Student: What stands out about the site on this DUF2000 domain-containing protein from Bacillota?

Tutor: A methionine in a short helix, offering a flexible, greasy side chain on a largely polar surface. Every structure and outcome we discuss is computed, and none comes from a binding measurement.

Student: The target sequence is: MSIEENKCVMIIDSTLPLGLIANTSAILGITLGHKLNSIIGEDLIDASQTKHLGITNIPIPILNGSTTTIHEVLEKIKNNNWNDLVIVDFSNTAQTCKDYQIYKEKVKSIPSAMFQYLGIGLYGSSRKINKLTGNMPLLR

The starting nanobody, our first baseline, is: QVQLQESGGGLVQAGGSLRLSCAASGNIRSNDAMGWYRQAPGKEREFVAGIVEGYTGYADSVKGRFTISRDNAKNTVYLQMNSLKPEDTAVYYCAALIFRTAELYWGQGTQVTVSS

Folding the sequences together gives this model.
């Protein structure tokens, strides 16, 4: 068993409408795909010689959460000084803004304790990710 | 469309306690975030404590001394302030961050004065 294996998970507020859950996971995935160098596989050629663009080469389970559980996970990461984990968040502040510059200005005025998270994506060692999320069920 | 009314401020000796209340009215729901800020004379308004559903968070300067809580049935948020210090002297503002719009609403403030 590899001690250095990495894991990627998302935690998404299960009370959101389906479209917002899907949009949240898409946005988190875009940032994770950009920040992580090795999670996209190579392009493939099928039996008809058609090219298929590479997709993620690791599983990305989506866990059933809430803004409360997301806050608790983030606090545990801070308290353990796990600065090596890759964390991306998506909040109602981001979701409600039509313009990234407006989002930028709003974030300046909101303390982290008052963020209303729709979801987070986490990437890092399987040991740390499992310790943070091992009690969370899959989003159904 | 949200109104916030603070109460419970006053004068207290260092080491004492006060409990602030903030009654919210209008279009506010249990999943809206609520919190307390304060502004001392000549200083910028600073975050004190926040509550989002079951999660509570605090500024480092008040952690362990202040406790935020919420009564959803009354749409009221509380700040229990213990072991008060002269540097806690400020106008305390209730705030609500509305989930649907991400708009931040403010109360009128209540004065807390801690004498040495």
């Amino acid at each position: 068993m590899s001690i250095e294996e990495n894991k990627c998970v998302m935690i998404i507020d299960s009370t959101l409408p389906l479209g917002l859950i899907a949009n949240t996971s898409a946005i988190l995935g875009i940032t994770l795909g950009h920040k992580l160098n090795s999670i996209i596989g190579e392009d493939l050629i099928d039996a008809s010689q058609t090219k298929h663009l590479g997709i993620t080469n690791i599983p990305i389970p989506i866990l059933n959460g809430s803004t409360t559980t997301i806050h608790e996970v983030l606090e545990k990461i801070k308290n353990n000084n796990w600065n090596d984990l890759v964390i991306v968040d998506f909040s109602n502040t981001a979701q409600t803004c039509k313009d990234y510059q407006i989002y930028k200005e709003k974030v300046k005025s909101i303390p982290s304790a008052m963020f209303q998270y729709l979801g987070i994506g986490l990437y890092g060692s399987s040991r740390k990710i499992n310790k943070l999320t091992g009690n969370m069920p899959l989003l159904r | 469309q949200v109104q916030l009314q603070e109460s419970g401020g006053g004068l207290v000796q260092a080491g004492g306690s006060l409990r602030l209340s903030c009654a919210a009215s209008g279009n506010i729901r249990s999943n809206d975030a609520m919190g307390w800020y304060r502004q001392a004379p000549g200083k910028e308004r600073e975050f004190v404590a926040g509550i989002v559903e079951g999660y509570t968070g605090y500024a480092d300067s008040v952690k362990g001394r202040f406790t935020i809580s919420r009564d959803n049935a009354k749409n009221t948020v509380y700040l229990q302030m213990n072991s008060l210090k002269p540097e806690d002297t400020a106008v305390y503002y209730c705030a609500a961050l509305i989930f649907r719009t991400a708009e931040l609403y403010w109360g009128q403030g209540t004065q807390v004065t801690v004498s040495s």

Numbering each chain sequentially, how do they meet?

Tutor: That methionine is the target's M114. The binder's framework residues Y37 and F47 rest against it and P111. From CDR2, V52 through Y55 cover the target helix bearing T67, T68 and H71. The target's Q116 meets N31 and A33 of CDR1, and L97 and F99 of CDR3.

Student: What happens with G57A and F99E together?

Tutor: The design is expected to be a weaker binder. In CDR3, glutamate keeps the backbone hydrogen bond to the target's N92 but loses the ring's packing against N92 and L118. CDR2 position 57 only grazes the target's A113 either way. Lost packing is a plausible cause, though the substitutions aren't separated.

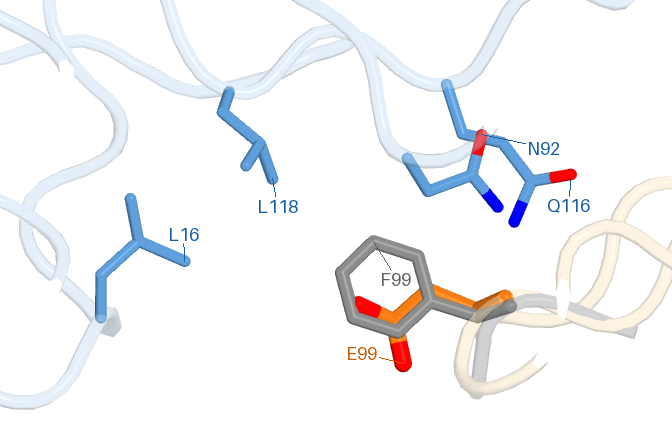
F99E near the target's N92, Q116 and L118, with the old side chain gray, the new one orange and target residues blue. These views use one predicted model apiece and draw its polar contacts as dashes; some don't hold up in repeat predictions, and the text doesn't count them.

Student: And D32N, in CDR1?

Tutor: Predicted binding is about the same, so the baseline stays. Both side chains merely brush the target's Q116, and the charge seems to matter little.

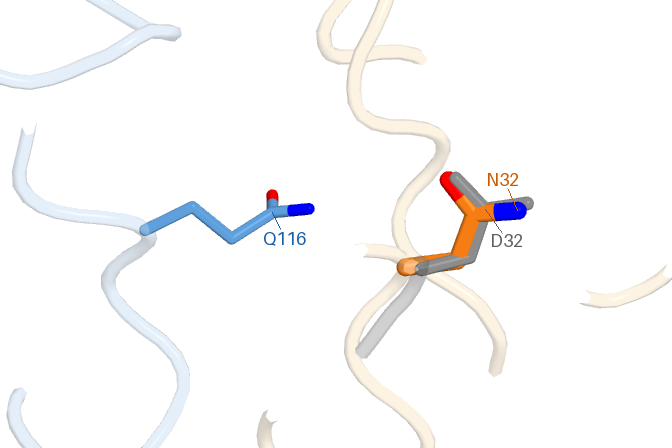
D32N beside the target's Q116.

Student: What about Y55L, in CDR2?

Tutor: That should be a much weaker binder. Tyrosine lies against the target's T68, H71 and A113, whereas leucine misses A113. Contacts also shift elsewhere, with the binder's Y37 leaving P111 and E53 leaving T67. Hydrophobicity alone apparently can't replace the ring.

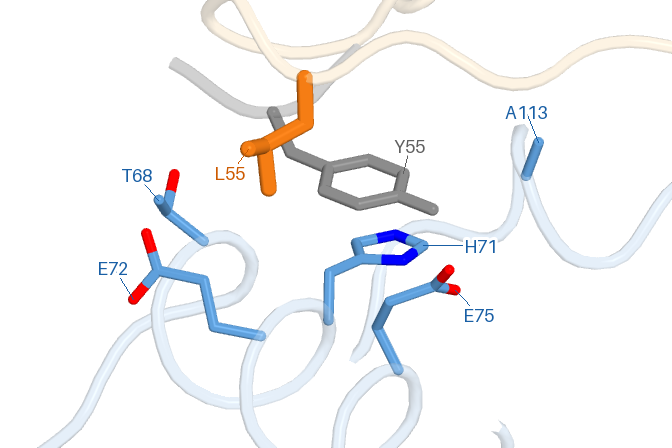
Y55L with the target's T68, H71, E75 and A113.

Student: How does R100N fare?

Tutor: No real change is expected, and it isn't kept. This CDR3 position hardly reaches the target's T96 with either residue, so there is little to lose.

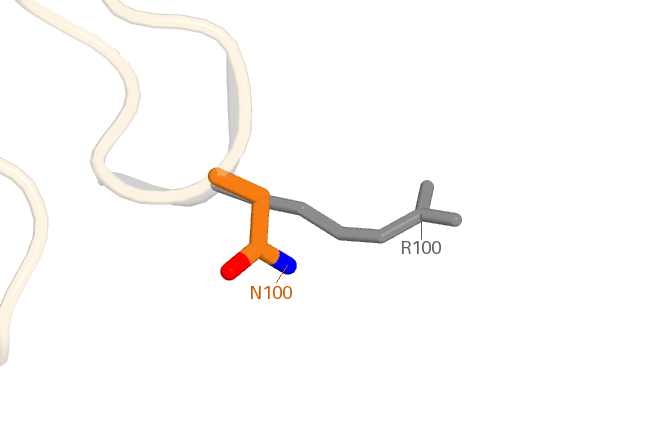
R100N, with no target residue close enough to draw.

Student: What does Y55R do?

Tutor: We expect a far weaker binder, and no reliable pose emerges. Arginine is long, but may be too flexible and charged to reproduce the ring's fit against the target's T68, H71 and A113.

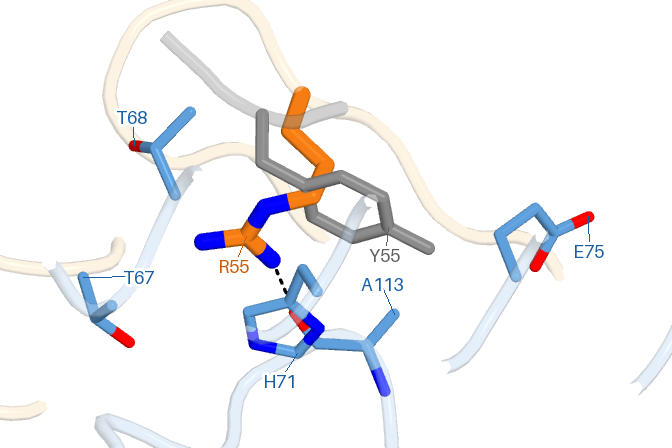
Y55R with the target's T68, H71, E75 and A113.

Student: And G54S, next door?

Tutor: This design is expected to be a stronger binder and becomes the baseline. Serine keeps glycine's backbone hydrogen bond to the target's T68 and adds one through its hydroxyl, a natural match for threonine. A salt bridge also appears between the binder's E103 and the target's K106, so the gain may not be wholly local.

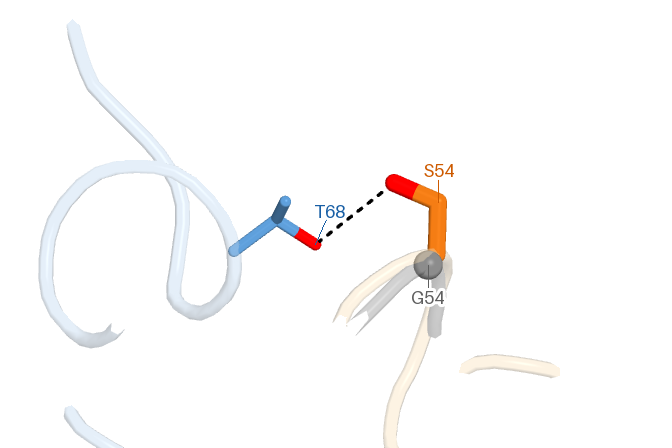
G54S beside the target's T68.

Student: Suppose we add A33M and E53S.

Tutor: A much weaker binder is predicted. Methionine extends alanine's packing on the target's M114 to Q116. However, the baseline's E53 packs against T67 and hydrogen-bonds to T68, and serine holds no lasting contact. The binder's S54 also loses its bonds to T68, and Y55 loses one it now makes to the target's E75. CDR2 seems to loosen, but either substitution could be responsible.

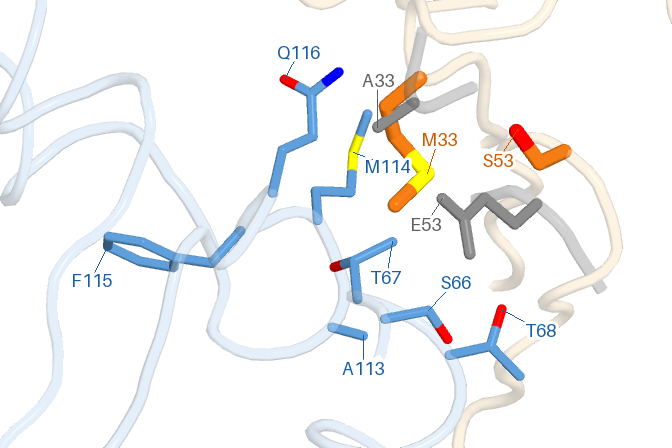
A33M and E53S with the target's T67, T68, M114 and Q116.

Student: What about Y55D?

Tutor: It is expected to bind far more weakly, with no dependable pose. Aspartate removes the ring and probably puts negative charge near the target's E75, where tyrosine offers a hydrogen bond.

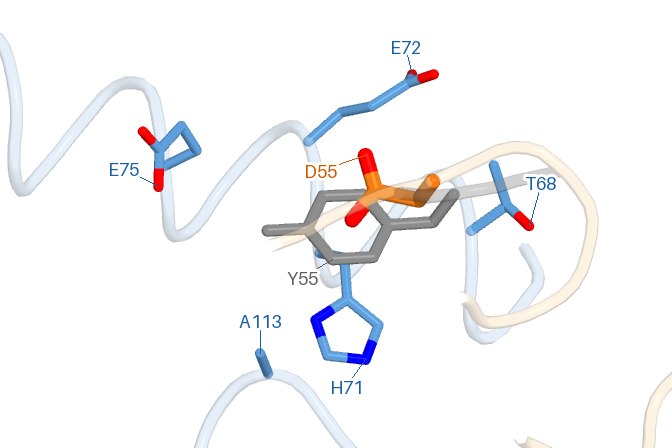
Y55D with the target's T68, H71, E72 and E75.

Student: And L97K, in CDR3?

Tutor: The prediction is a much weaker binder whose placement is uncertain. Leucine nestles against the target's I110, M114 and Q116. Burying a charge among those mostly nonpolar neighbors is likely to be costly.

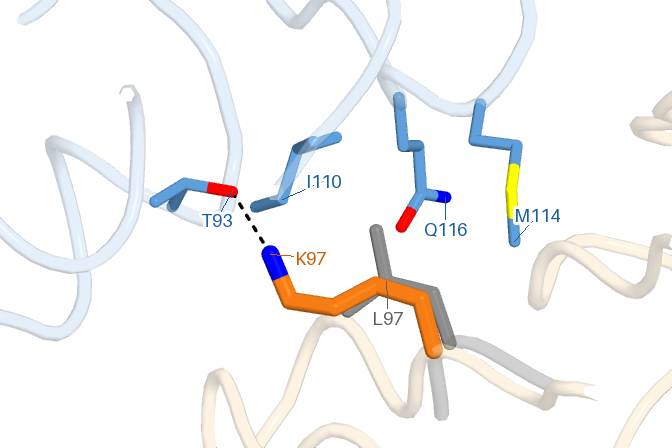
L97K with the target's T93, I110, M114 and Q116.

Student: How does F99D do?

Tutor: Expect a weaker binder. Aspartate gains side-chain hydrogen bonds to the target's N92 and Q116 but gives up packing on N92 and L118. Here the substitution stands alone, suggesting that the ring's coverage is worth more than the added polar contacts.

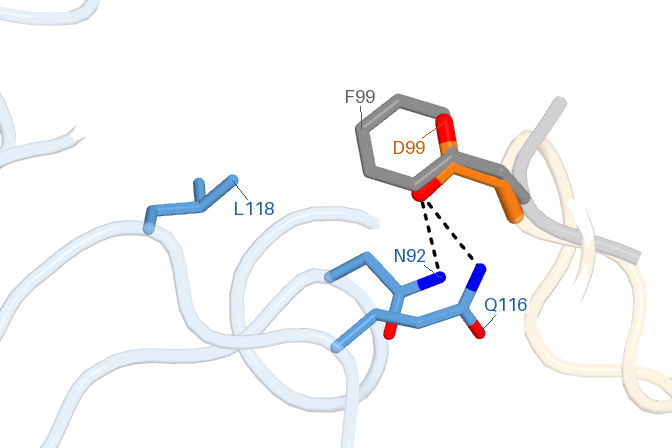
F99D with the target's N92, Q116 and L118.

Student: What about Y55E?

Tutor: This should be a far weaker binder, with no trustworthy pose. Glutamate is longer than aspartate, but presumably still fails to replace the ring's packing and faces the target's acidic E75.

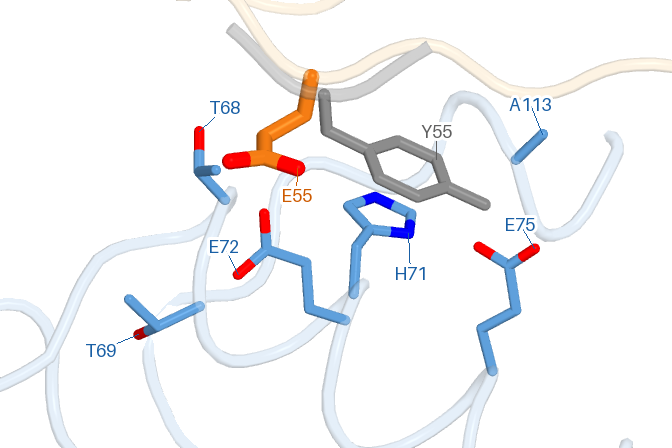
Y55E laid onto the earlier design's pose, with the target's T68, H71, E72 and E75.

Student: And V52L with L104T?

Tutor: Expected binding is essentially unchanged, so neither is carried forward. In CDR2, leucine keeps valine's contact with the target's T67 and also reaches Q116. In CDR3, threonine loses leucine's contact with the target's S109. The binder's S54 and Y55 lose their hydrogen bonds too. Gains and losses may cancel, but the contacts don't settle it.

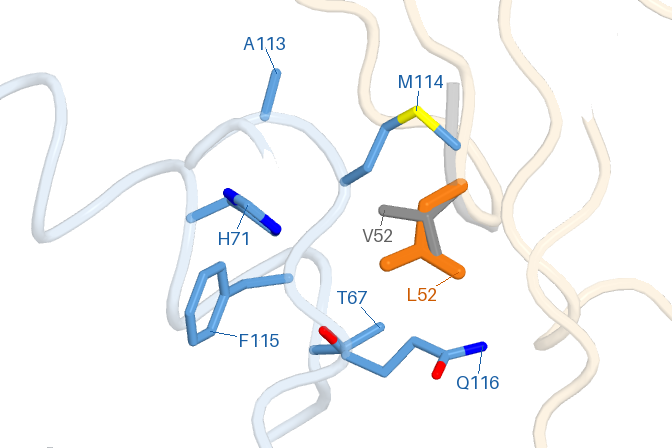
V52L with the target's T67, M114 and Q116.

Student: What happens with A33S and L97Y?

Tutor: Together they are expected to give a stronger binder, our new baseline. Serine still packs on the target's M114 and adds hydrogen bonds to its backbone and to Q116. Tyrosine gives up leucine's M114 contact, keeps I110 and Q116, and hydrogen-bonds to the target's T93. The binder's L104 picks up I110, while the E103 salt bridge disappears. Both new hydroxyls find partners, so we can't credit either alone.

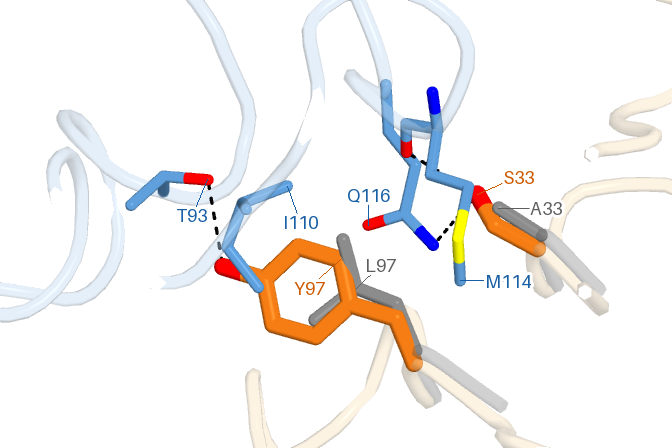
A33S and L97Y with the target's T93, I110, M114 and Q116.

Student: And G50W with F99S?

Tutor: That pair is predicted to make a much weaker binder, without a convincing pose. Tryptophan may crowd CDR2 where glycine just skims the target's M114, while serine removes the ring lying on N92, Q116 and L118. Their shares are unknown.

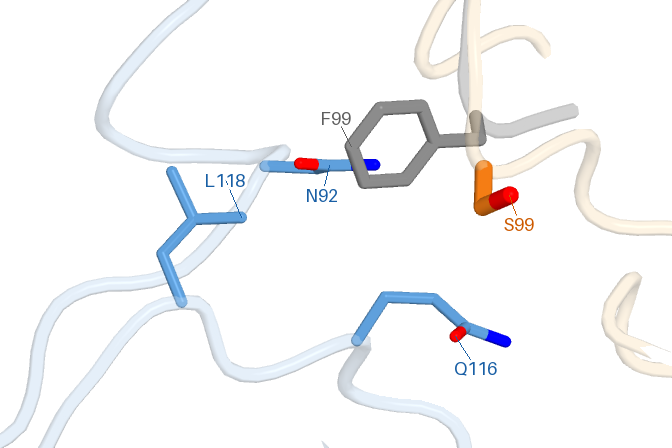
F99S with the target's N92, Q116 and L118.

Student: What does E53L do?

Tutor: A weaker binder is expected. Leucine still packs on the target's T67 and removes a negative charge near D13, but it loses glutamate's hydrogen bonds to T68. The binder's S54 also loses its backbone bond there. Those bonds appear to outweigh the repulsion.

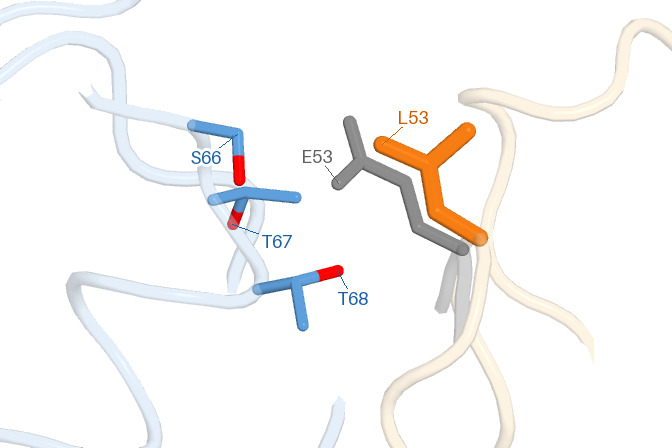
E53L with the target's S66, T67 and T68.

Student: What about T101D, in CDR3?

Tutor: It is expected to be a stronger binder and replaces the baseline. Both residues sit at the fringe of the target's K106, but the binder's E103 regains its salt bridge to that lysine. Extra negative charge may draw the loop toward it, an indirect effect we can only infer.

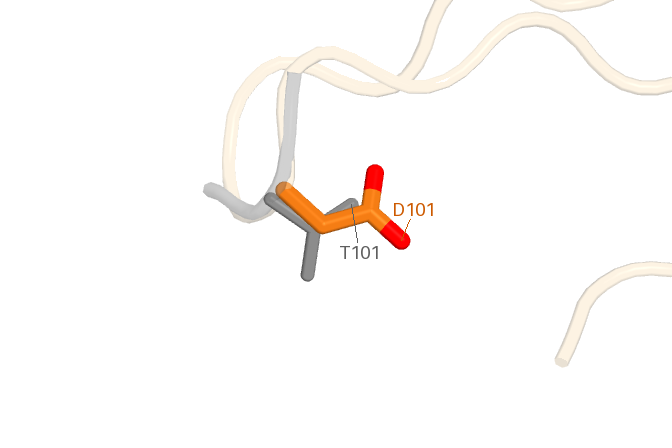
T101D, with no target residue near enough to show.

Student: And L104F?

Tutor: The design should bind about as well, so leucine stays. Both side chains rest on the target's I110, and the larger ring finds no new partner.

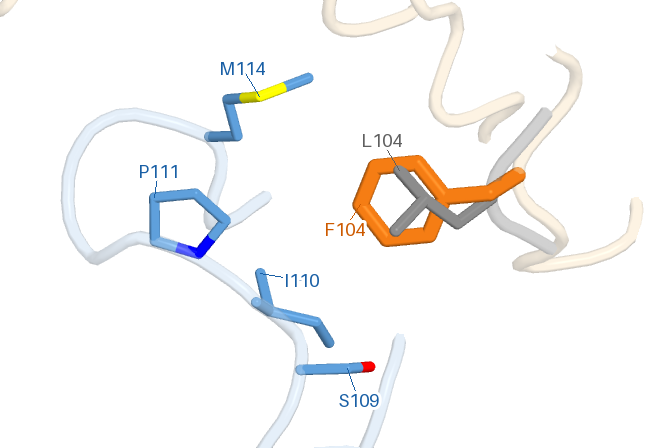
L104F with the target's S109, I110, P111 and M114.

Student: How does Y55N fare?

Tutor: It is expected to be a weaker binder, and isn't kept. Asparagine packs on the target's H71 and hydrogen-bonds to it and to the A113 backbone, but loses the packing on T68 and A113 and the bond to E75. Those new polar contacts may explain why the drop is milder than for the other replacements here, although the baselines differ.

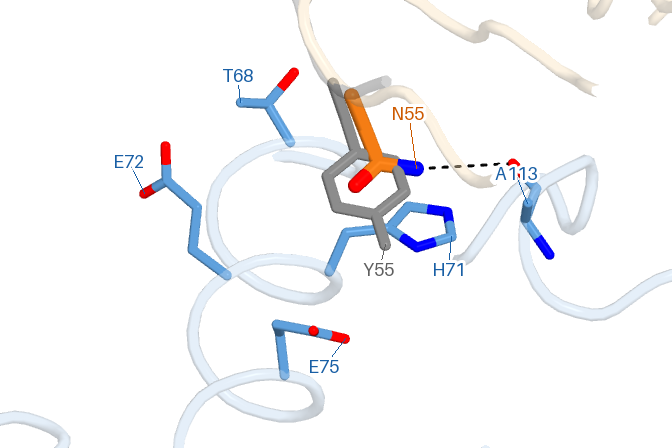
Y55N with the target's T68, H71, E75 and A113.

Student: Which design is best overall?

Tutor: The one carrying A33S, G54S, L97Y and T101D. It is expected to be a much stronger binder than the start, and its interface is confidently predicted. Its sequence is: QVQLQESGGGLVQAGGSLRLSCAASGNIRSNDSMGWYRQAPGKEREFVAGIVESYTGYADSVKGRFTISRDNAKNTVYLQMNSLKPEDTAVYYCAAYIFRDAELYWGQGTQVTVSS

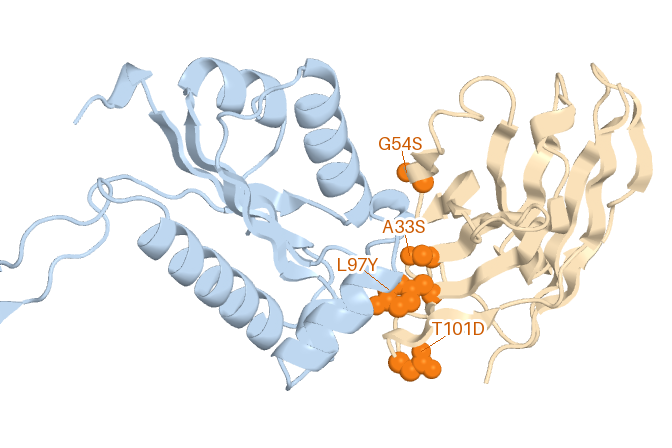
The final complex, with the target pale blue, the binder pale orange and side chains that differ from the start as orange spheres.

Student: So what does this target want from a binder?

Tutor: The predictions favor aromatic rings at binder positions 55 and 99: tyrosine across the target's T68, H71 and A113 with its hydroxyl toward E75, and phenylalanine over N92, Q116 and L118. The binder's Y37 and F47 cover P111 and M114, though neither is varied here.

Around that packing, they favor hydrogen-bonding side chains: glutamate at 53 and serine at 54 beside the target's T68, although the final model retains only the serine's backbone bond. Serine at 33 and tyrosine at 97 are favored as a pair, reaching the target's M114, Q116 and T93. Acidic residues at 101 and 103 suit the area near its K106, while binder positions 32, 100 and 104 tolerate the changes tried.

They disfavor giving up either ring, especially for a charge at 55, along with lysine at 97 and leucine at 53. Bulk at 33 or 50 is suspect, but appears only alongside other substitutions.